Substitutions in a minibinder against an ABM domain-containing protein

The target is an ABM domain-containing protein from Eubacteriales.

Target sequence: MHEITLIVKYFIKDDMLNEFLAVLKNNGFPEVVQSENGCIEYNYFVPAFGKENVVVLIEKWESEKLQKEHLNTPHMQKMKTFKDSFVEKTTVEIF

Starting binder sequence: MSEEEKYKKKAEEQLKEYIEEYKKLKKEGASEKKIKKVKIDVKIIKYLIEDGLYGGVEEYLKLKK

Modelled complex:
Amino acid sequence: MHEITLIVKYFIKDDMLNEFLAVLKNNGFPEVVQSENGCIEYNYFVPAFGKENVVVLIEKWESEKLQKEHLNTPHMQKMKTFKDSFVEKTTVEIF
Amino acid sequence: MSEEEKYKKKAEEQLKEYIEEYKKLKKEGASEKKIKKVKIDVKIIKYLIEDGLYGGVEEYLKLKK
Repeated sequence: MHEITLIVKYFIKDDMLNEFLAVLKNNGFPEVVQSENGCIEYNYFVPAFGKENVVVLIEKWESEKLQKEHLNTPHMQKMKTFKDSFVEKTTVEIF
Repeated sequence: MSEEEKYKKKAEEQLKEYIEEYKKLKKEGASEKKIKKVKIDVKIIKYLIEDGLYGGVEEYLKLKK
């Protein structure tokens, strides 16, 4: 079994951080992903004191296959429809 | 000291501890699995600190309990 870890950074458009977080919550994130087969961790980290307009997402999956299946879920397809309204840039590192 | 600076200082100390553990494990010839686990933790802690998410370091480490 080859666990993978992803570090995802969402660079948020000016003044849209709280709205992005609210829309995520309203669509069941992160819990809907945490319930998926093969999800070990799926957690958002947000600034409480920082000046950065960034959300860090840390994911761990039991396998690359299961992480790819995650991307095809209805809730991930729905997230794609609203993400670009809030997120100006996304970076991903996989380990 | 502000609340932010207090969290930053603790996060930086935790980073140092994890880097030293990584170095120790490499020097001792520990298993690749054990070394990789600590290396990933070091990278995550660095990413959280880099973006000013100092309290997030403690939260991340608590999830591993």

All structures and effects on binding described here come from computation, not from experiment.

The first design substitutes Tyr47Glu in helix 2 of the binder and gives a large predicted gain. The tyrosine lies against the target's Ile7 and Lys9 and hydrogen bonds to its Glu93. Glutamate still touches Ile7 and Lys9 and forms a salt bridge with the lysine, taking over from binder Glu50, while binder Lys43 gains a salt bridge to target Glu93. A well-placed negative charge beside Lys9 appears to outweigh any repulsion from the nearby Glu93. This design becomes the parent, the sequence on which further substitutions are made.

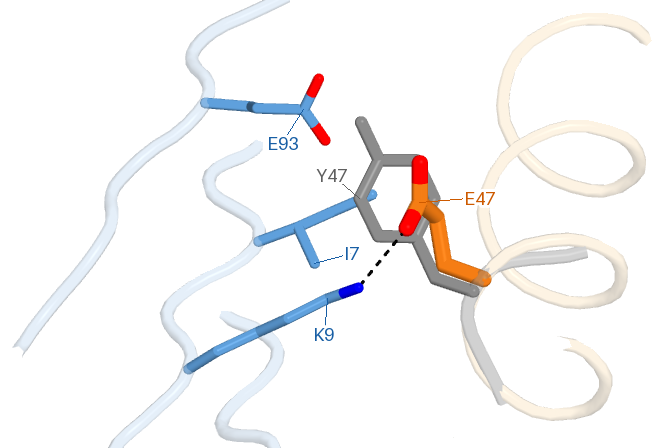
Tyr47Glu with target Ile7, Lys9 and Glu93, showing the old side chain in gray, the new one in orange and target residues in blue. The close-ups each come from a single predicted structure, whose polar contacts are dashed; the description keeps to bonds found in a majority of the models.

Glu4Leu, in helix 1, is computed to be unfavorable. The parent's glutamate touches target Phe49 and forms a salt bridge with target Lys51, both loop residues. Leucine retains only the Phe49 contact, so the missing charge pair is the likely cost. Glu4 stays.

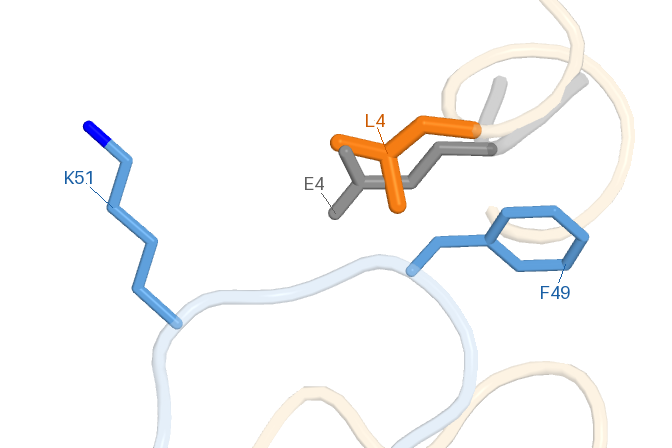
Glu4Leu beside target Phe49 and Lys51.

Ile44Lys, in helix 2, brings a large predicted loss. Isoleucine rests against Ile7 and Ile58 on the target's strands. Lysine keeps the Ile58 contact and pairs with target Glu41, but leaves Ile7. The salt bridge seems poor compensation for losing hydrophobic contact and bringing a charge onto a nonpolar patch, and the parent is retained.

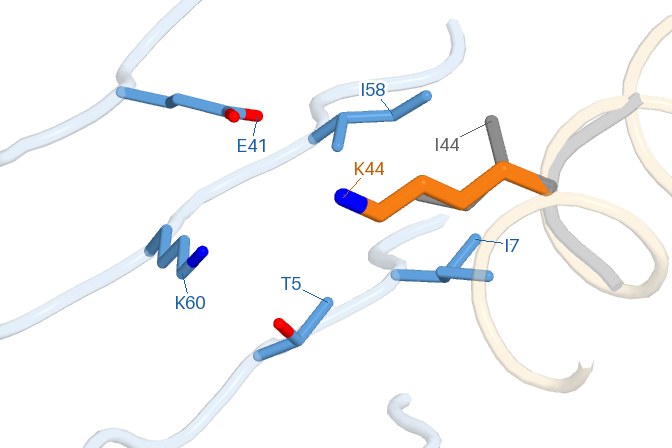
Ile44Lys among target Thr5, Ile7, Glu41, Ile58 and Lys60.

The next design combines Tyr7Lys, Asp51Lys, Tyr54Pro and Tyr60Phe, and is computed to be strongly unfavorable. It cannot be placed reliably on the target, so only the parent's contacts offer clues. There, Tyr7 in helix 1 meets target Phe49, and Asp51 in helix 2 pairs with target Lys9. In helix 3, Tyr54 has no consistent partner, while Tyr60 touches target Phe45 and hydrogen bonds to target Lys60. Losing an aromatic ring, reversing a charge, putting proline in a helix and removing a hydroxyl could each contribute. None is carried forward.

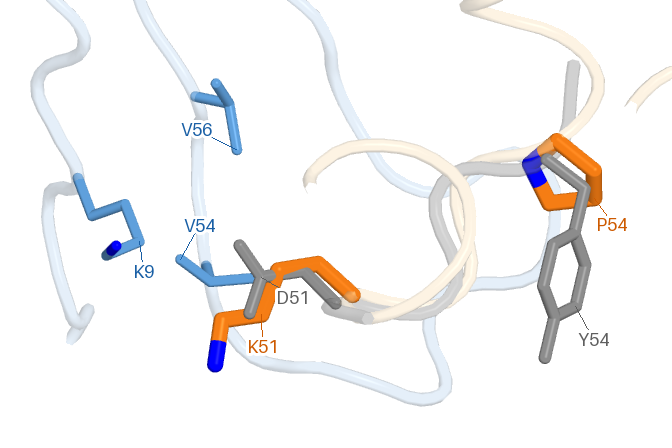
Asp51Lys and Tyr54Pro with target Lys9, Val54 and Val56.

Together, Glu3Tyr, Glu4Leu, Asp41Thr and Lys43Asn produce a large predicted loss, and the binder sits differently on the target. In helix 1, Tyr3 loses the glutamate's contact with target Phe49, and Leu4 meets target Ala48 instead of Phe49 and Lys51. In helix 2, binder Asn43 gives up the lysine's contacts with target Glu93 and Phe95, while position 41 trades a glancing contact with target Lys60 for one with Thr5. Glu4Leu is already unfavorable alone, but the larger effect cannot be assigned to one substitution. The parent stands.

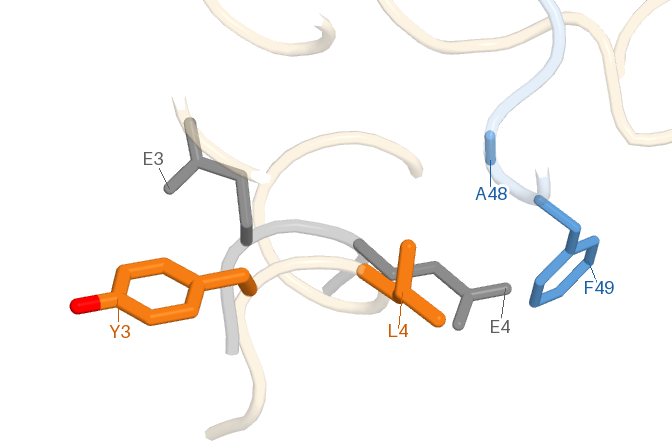
Glu4Leu and Glu3Tyr near target Ala48 and Phe49, with the old binder superimposed on the new pose.

Glu20Lys, in helix 1, is computed to be neutral. Neither side chain makes a lasting contact with the target, which probably explains why even a charge reversal is tolerated. The parent keeps Glu20.

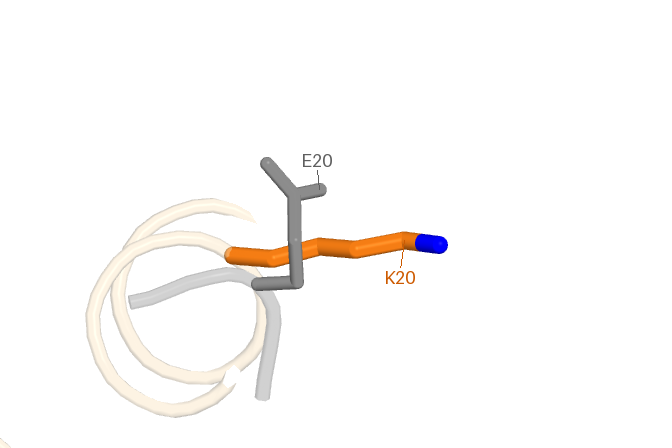
Glu20Lys, with no target residue near enough to be drawn.

Lys64Gln, near the end of helix 3, yields a predicted gain. The lysine only grazes target Glu41, whereas glutamine hydrogen bonds to both Glu41 and Lys60 of the target. An amide can donate and accept hydrogen bonds, which may suit these oppositely charged neighbors better than a positive charge does. This design becomes the parent.

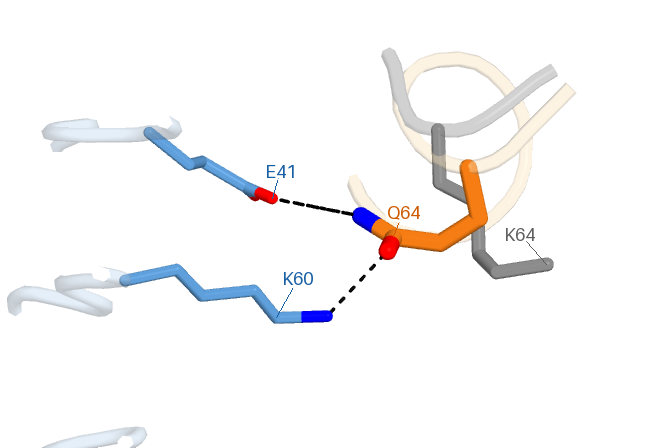
Lys64Gln with target Glu41 and Lys60.

A design carrying Lys39Phe, Asp51Ala, Leu53Ala and Gly55Pro is computed to be favorable. Two previously unengaged positions join the interface: Phe39 in helix 2 meets target Phe95, and Pro55 in helix 3 meets target Ala48. The alanines give up contacts. Ala51 loses the salt bridge to target Lys9, and Ala53, in the binder's loop, keeps target Phe45 but no longer reaches Val46, Pro47 or Val56.

Elsewhere, binder Gly52 gains a backbone-to-backbone hydrogen bond with target Ala48, and binder Tyr54 reaches target Phe49, while binder Glu59 and Leu63 lose their packing against target Phe45 and Asn43, respectively. Smaller side chains and a rigid proline may let the binder's loop settle against the target's, although no single substitution can be credited. All four pass into the new parent.

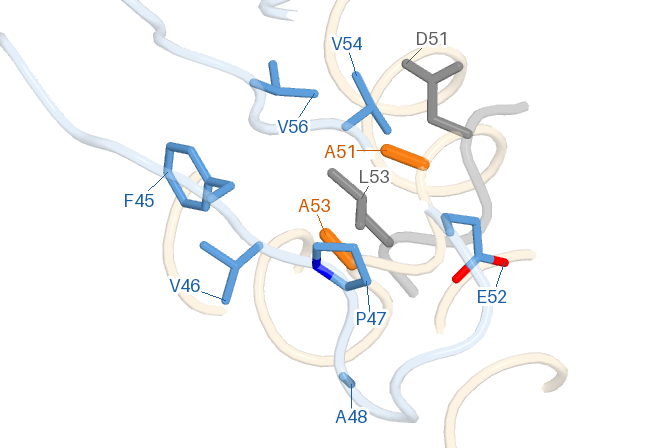
Leu53Ala and Asp51Ala with target Phe45, Val46, Pro47, Ala48, Glu52, Val54 and Val56.

Glu47Asp leaves predicted binding essentially unchanged. The shorter side chain loses contact with target Ile7 but preserves the salt bridge to target Lys9, still close to the like charge of Glu93. This suggests that charge matters more than length here. Glu47 is retained.

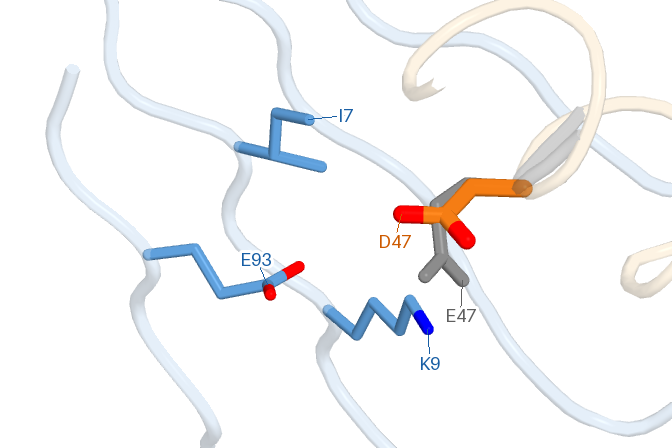
Glu47Asp with target Ile7, Lys9 and Glu93.

Leu63Lys, in helix 3, gives neither a predicted gain nor a loss. Leucine only brushes target Glu41 and Asn43, while lysine lies along Asn43 and hydrogen bonds to it. Such a bond may be worth little more than the bonds to water that it replaces. The substitution is not kept.

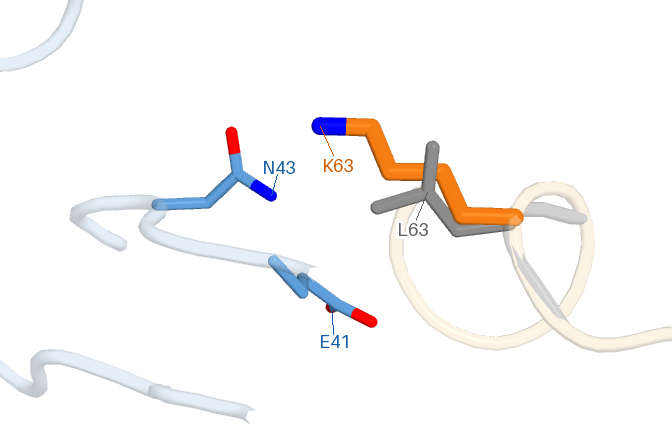
Leu63Lys near target Glu41 and Asn43.

Ala51Asn, at the end of helix 2, is computed to be strongly unfavorable. Alanine sits just within reach of target Pro47, Glu52, Val54 and Val56. Asparagine makes fuller contact with the two valines, and binder Tyr60 loses its contact with target Ile58. A larger, polar group against nonpolar side chains probably sheds water without gaining a hydrogen bond, and it may disturb the neighboring fit. Ala51 stays.

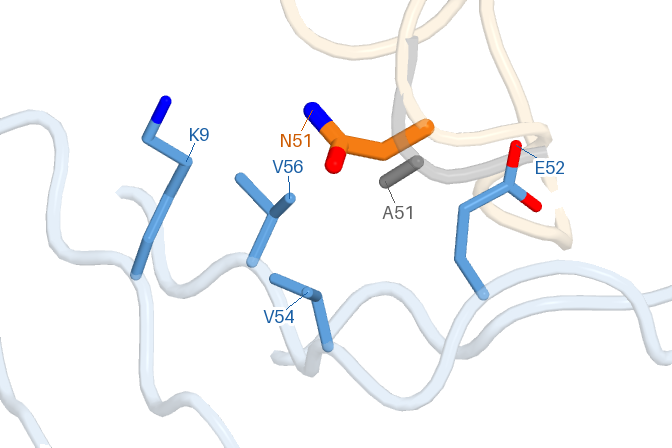
Ala51Asn with target Lys9, Glu52, Val54 and Val56.

With Leu63Phe, the computed effect is neutral. The ring lies against target Asn43 and Phe45, where leucine makes only marginal contact with the target. The added contact brings no evident benefit, and as lysine is also tolerated, this position seems peripheral. The parent keeps leucine.

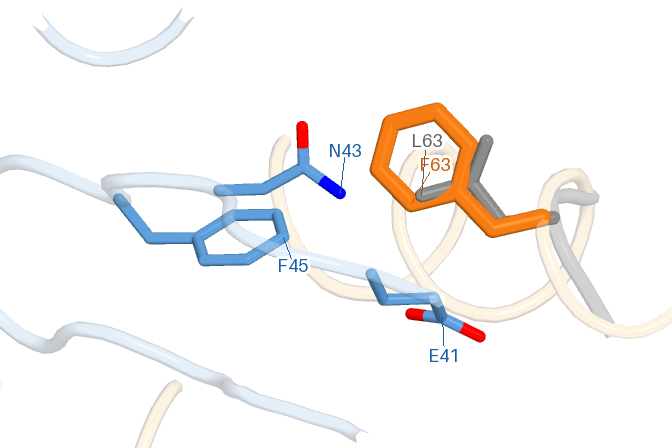
Leu63Phe with target Glu41, Asn43 and Phe45.

Lys43Arg, in helix 2, makes no appreciable difference to predicted binding. Arginine reproduces both the salt bridge to target Glu93 and the contact with target Phe95, as might be expected of another long, positive side chain. The parent is unchanged.

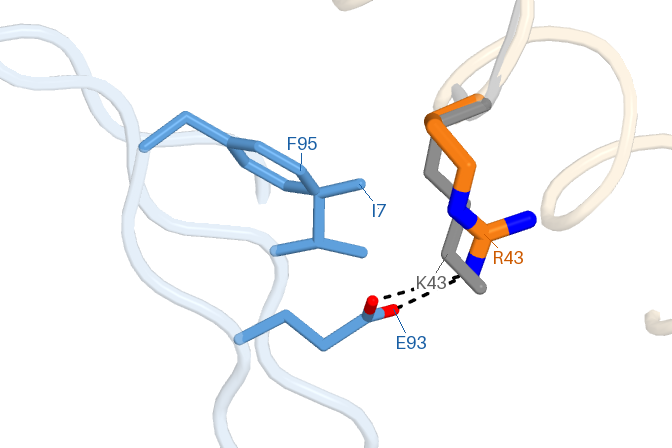
Lys43Arg with target Ile7, Glu93 and Phe95.

Lys43Leu is also computed to be neutral. Leucine touches target Phe95 but cannot pair with Glu93, and binder Phe39 loses its own contact with Phe95. The salt bridge thus appears dispensable, at least when position 43 still offers a nonpolar surface to the target's ring. Lys43 remains.

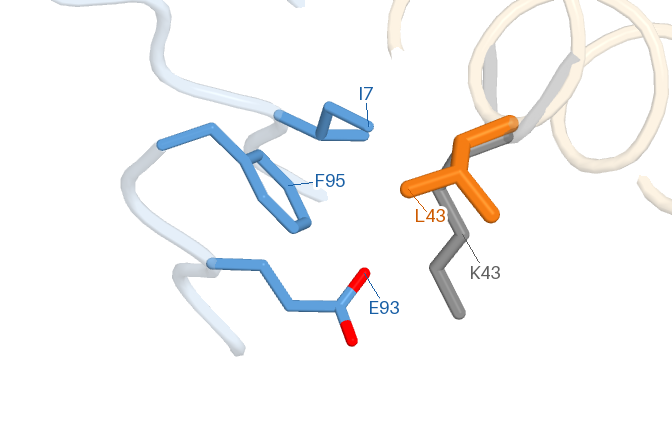
Lys43Leu with target Ile7, Glu93 and Phe95.

Combining Glu3Asp, Glu47Trp, Leu48Phe and Tyr54Glu leads to a large predicted loss, with no dependable model of the complex. In the parent, Glu3 and Tyr54 touch target Phe49, Glu47 pairs with target Lys9, and Leu48 in helix 2 fits against target Phe45 and Val56. Tryptophan removes the charge at position 47, and two adjacent bulky rings may crowd the target's strands, but the individual effects cannot be separated. The design is set aside.

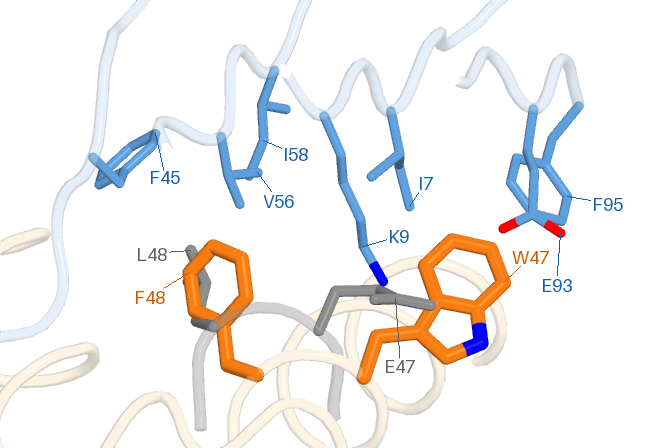
Glu47Trp and Leu48Phe with target Ile7, Lys9, Phe45, Val56, Ile58, Glu93 and Phe95.

Glu3Pro, early in helix 1, is computed to be strongly unfavorable. Proline still touches target Phe49, but binder Glu4 loses its salt bridge to target Lys51, and binder Gly52 loses its backbone hydrogen bond to target Ala48. New contacts from binder Ala53 to target Val46 and Pro47, and from binder Val57 to target Phe49, apparently do not compensate. Proline's constrained backbone may alter how the binder meets this target loop. Glu3 is kept.

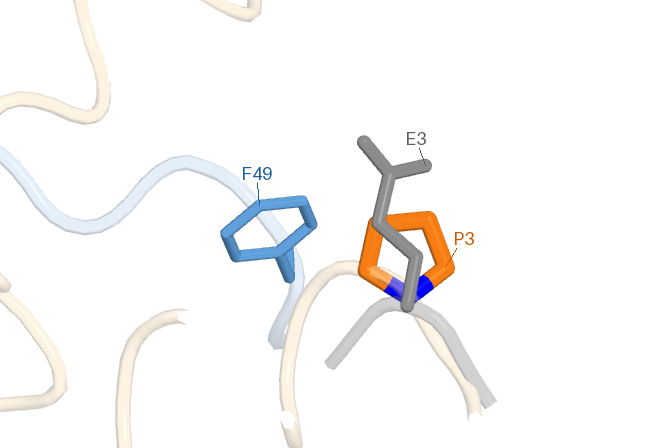
Glu3Pro beside target Phe49.

Leu48Arg, Gly52Lys, Ala53Met and Tyr60Met together give a large predicted loss, and the binder shifts on the target. In the binder's loop, Lys52 keeps the backbone bond to target Ala48 and adds a salt bridge to target Glu52, while Met53 spreads across target Phe45 to Pro47 and Val54 to Val56. Binder Val57 also reaches target Ala48 and Phe49. However, Arg48 retains target Phe45 without Val56, and Met60 loses the tyrosine's contacts with target Phe45, Ile58 and Lys60. Binder Glu4 and Pro55 also part from target Lys51 and Ala48, respectively. Disruption over the hydrophobic strands plausibly outweighs the new loop contacts, though no substitution is tested alone. The parent is retained.

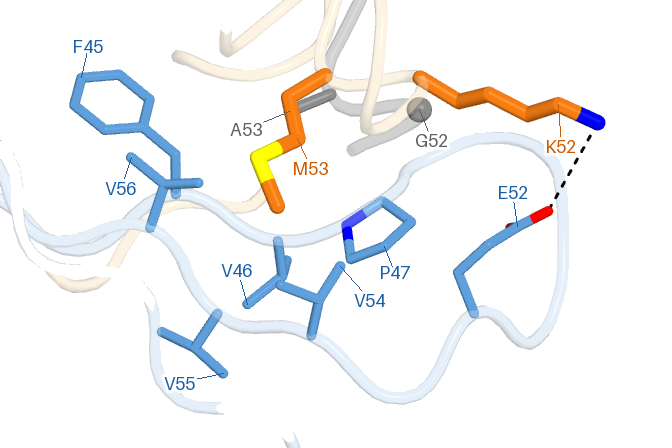
Ala53Met and Gly52Lys with target Phe45, Val46, Pro47, Glu52, Val54, Val55 and Val56.

The best design of the series carries Lys39Phe, Tyr47Glu, Asp51Ala, Leu53Ala, Gly55Pro and Lys64Gln. It shows a large predicted gain over the starting binder, and its interface is modelled with confidence.

Its sequence is: MSEEEKYKKKAEEQLKEYIEEYKKLKKEGASEKKIKKVFIDVKIIKELIEAGAYPGVEEYLKLQK

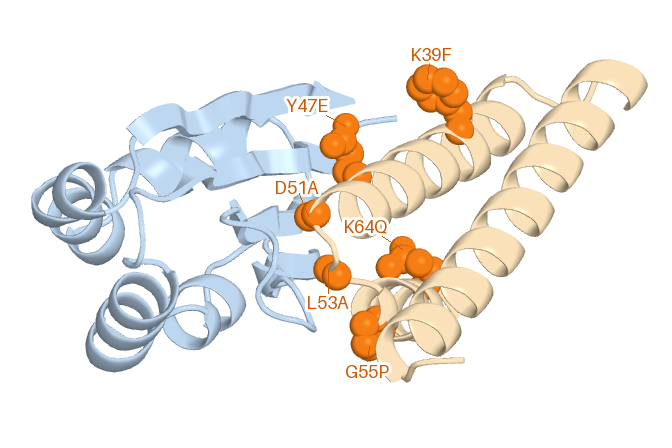
The whole final complex, with the target in pale blue, the binder in pale orange and side chains that differ from the start as orange spheres.

Against this target, the predictions favor a hydrophobic center flanked by matched polar groups. Binder Ile40, Ile44, Leu48 and Tyr60 cover the target's strands at Phe95, Ile7, Ile58, Val56 and Phe45, with the clearest evidence for a nonpolar side chain at position 44. Around them, the preferred residues are an acid, glutamate or aspartate, at position 47 facing target Lys9, and glutamine at position 64 bridging target Glu41 and Lys60. The target loop containing Ala48, Phe49 and Lys51 is held by binder Glu3, Glu4, Tyr7, Tyr54, Pro55 and the backbone of Gly52. Binder Phe39, Ala51, Ala53 and Pro55 are favored as a group, while positions 20, 43 and 63 tolerate each single substitution tried.

The predictions disfavor lysine at binder position 44, asparagine in place of the small Ala51, proline at position 3 and leucine in place of the charged Glu4. Combinations that replace Leu48 or Tyr60 also fare poorly, and in these models an added contact or salt bridge does not by itself improve predicted binding.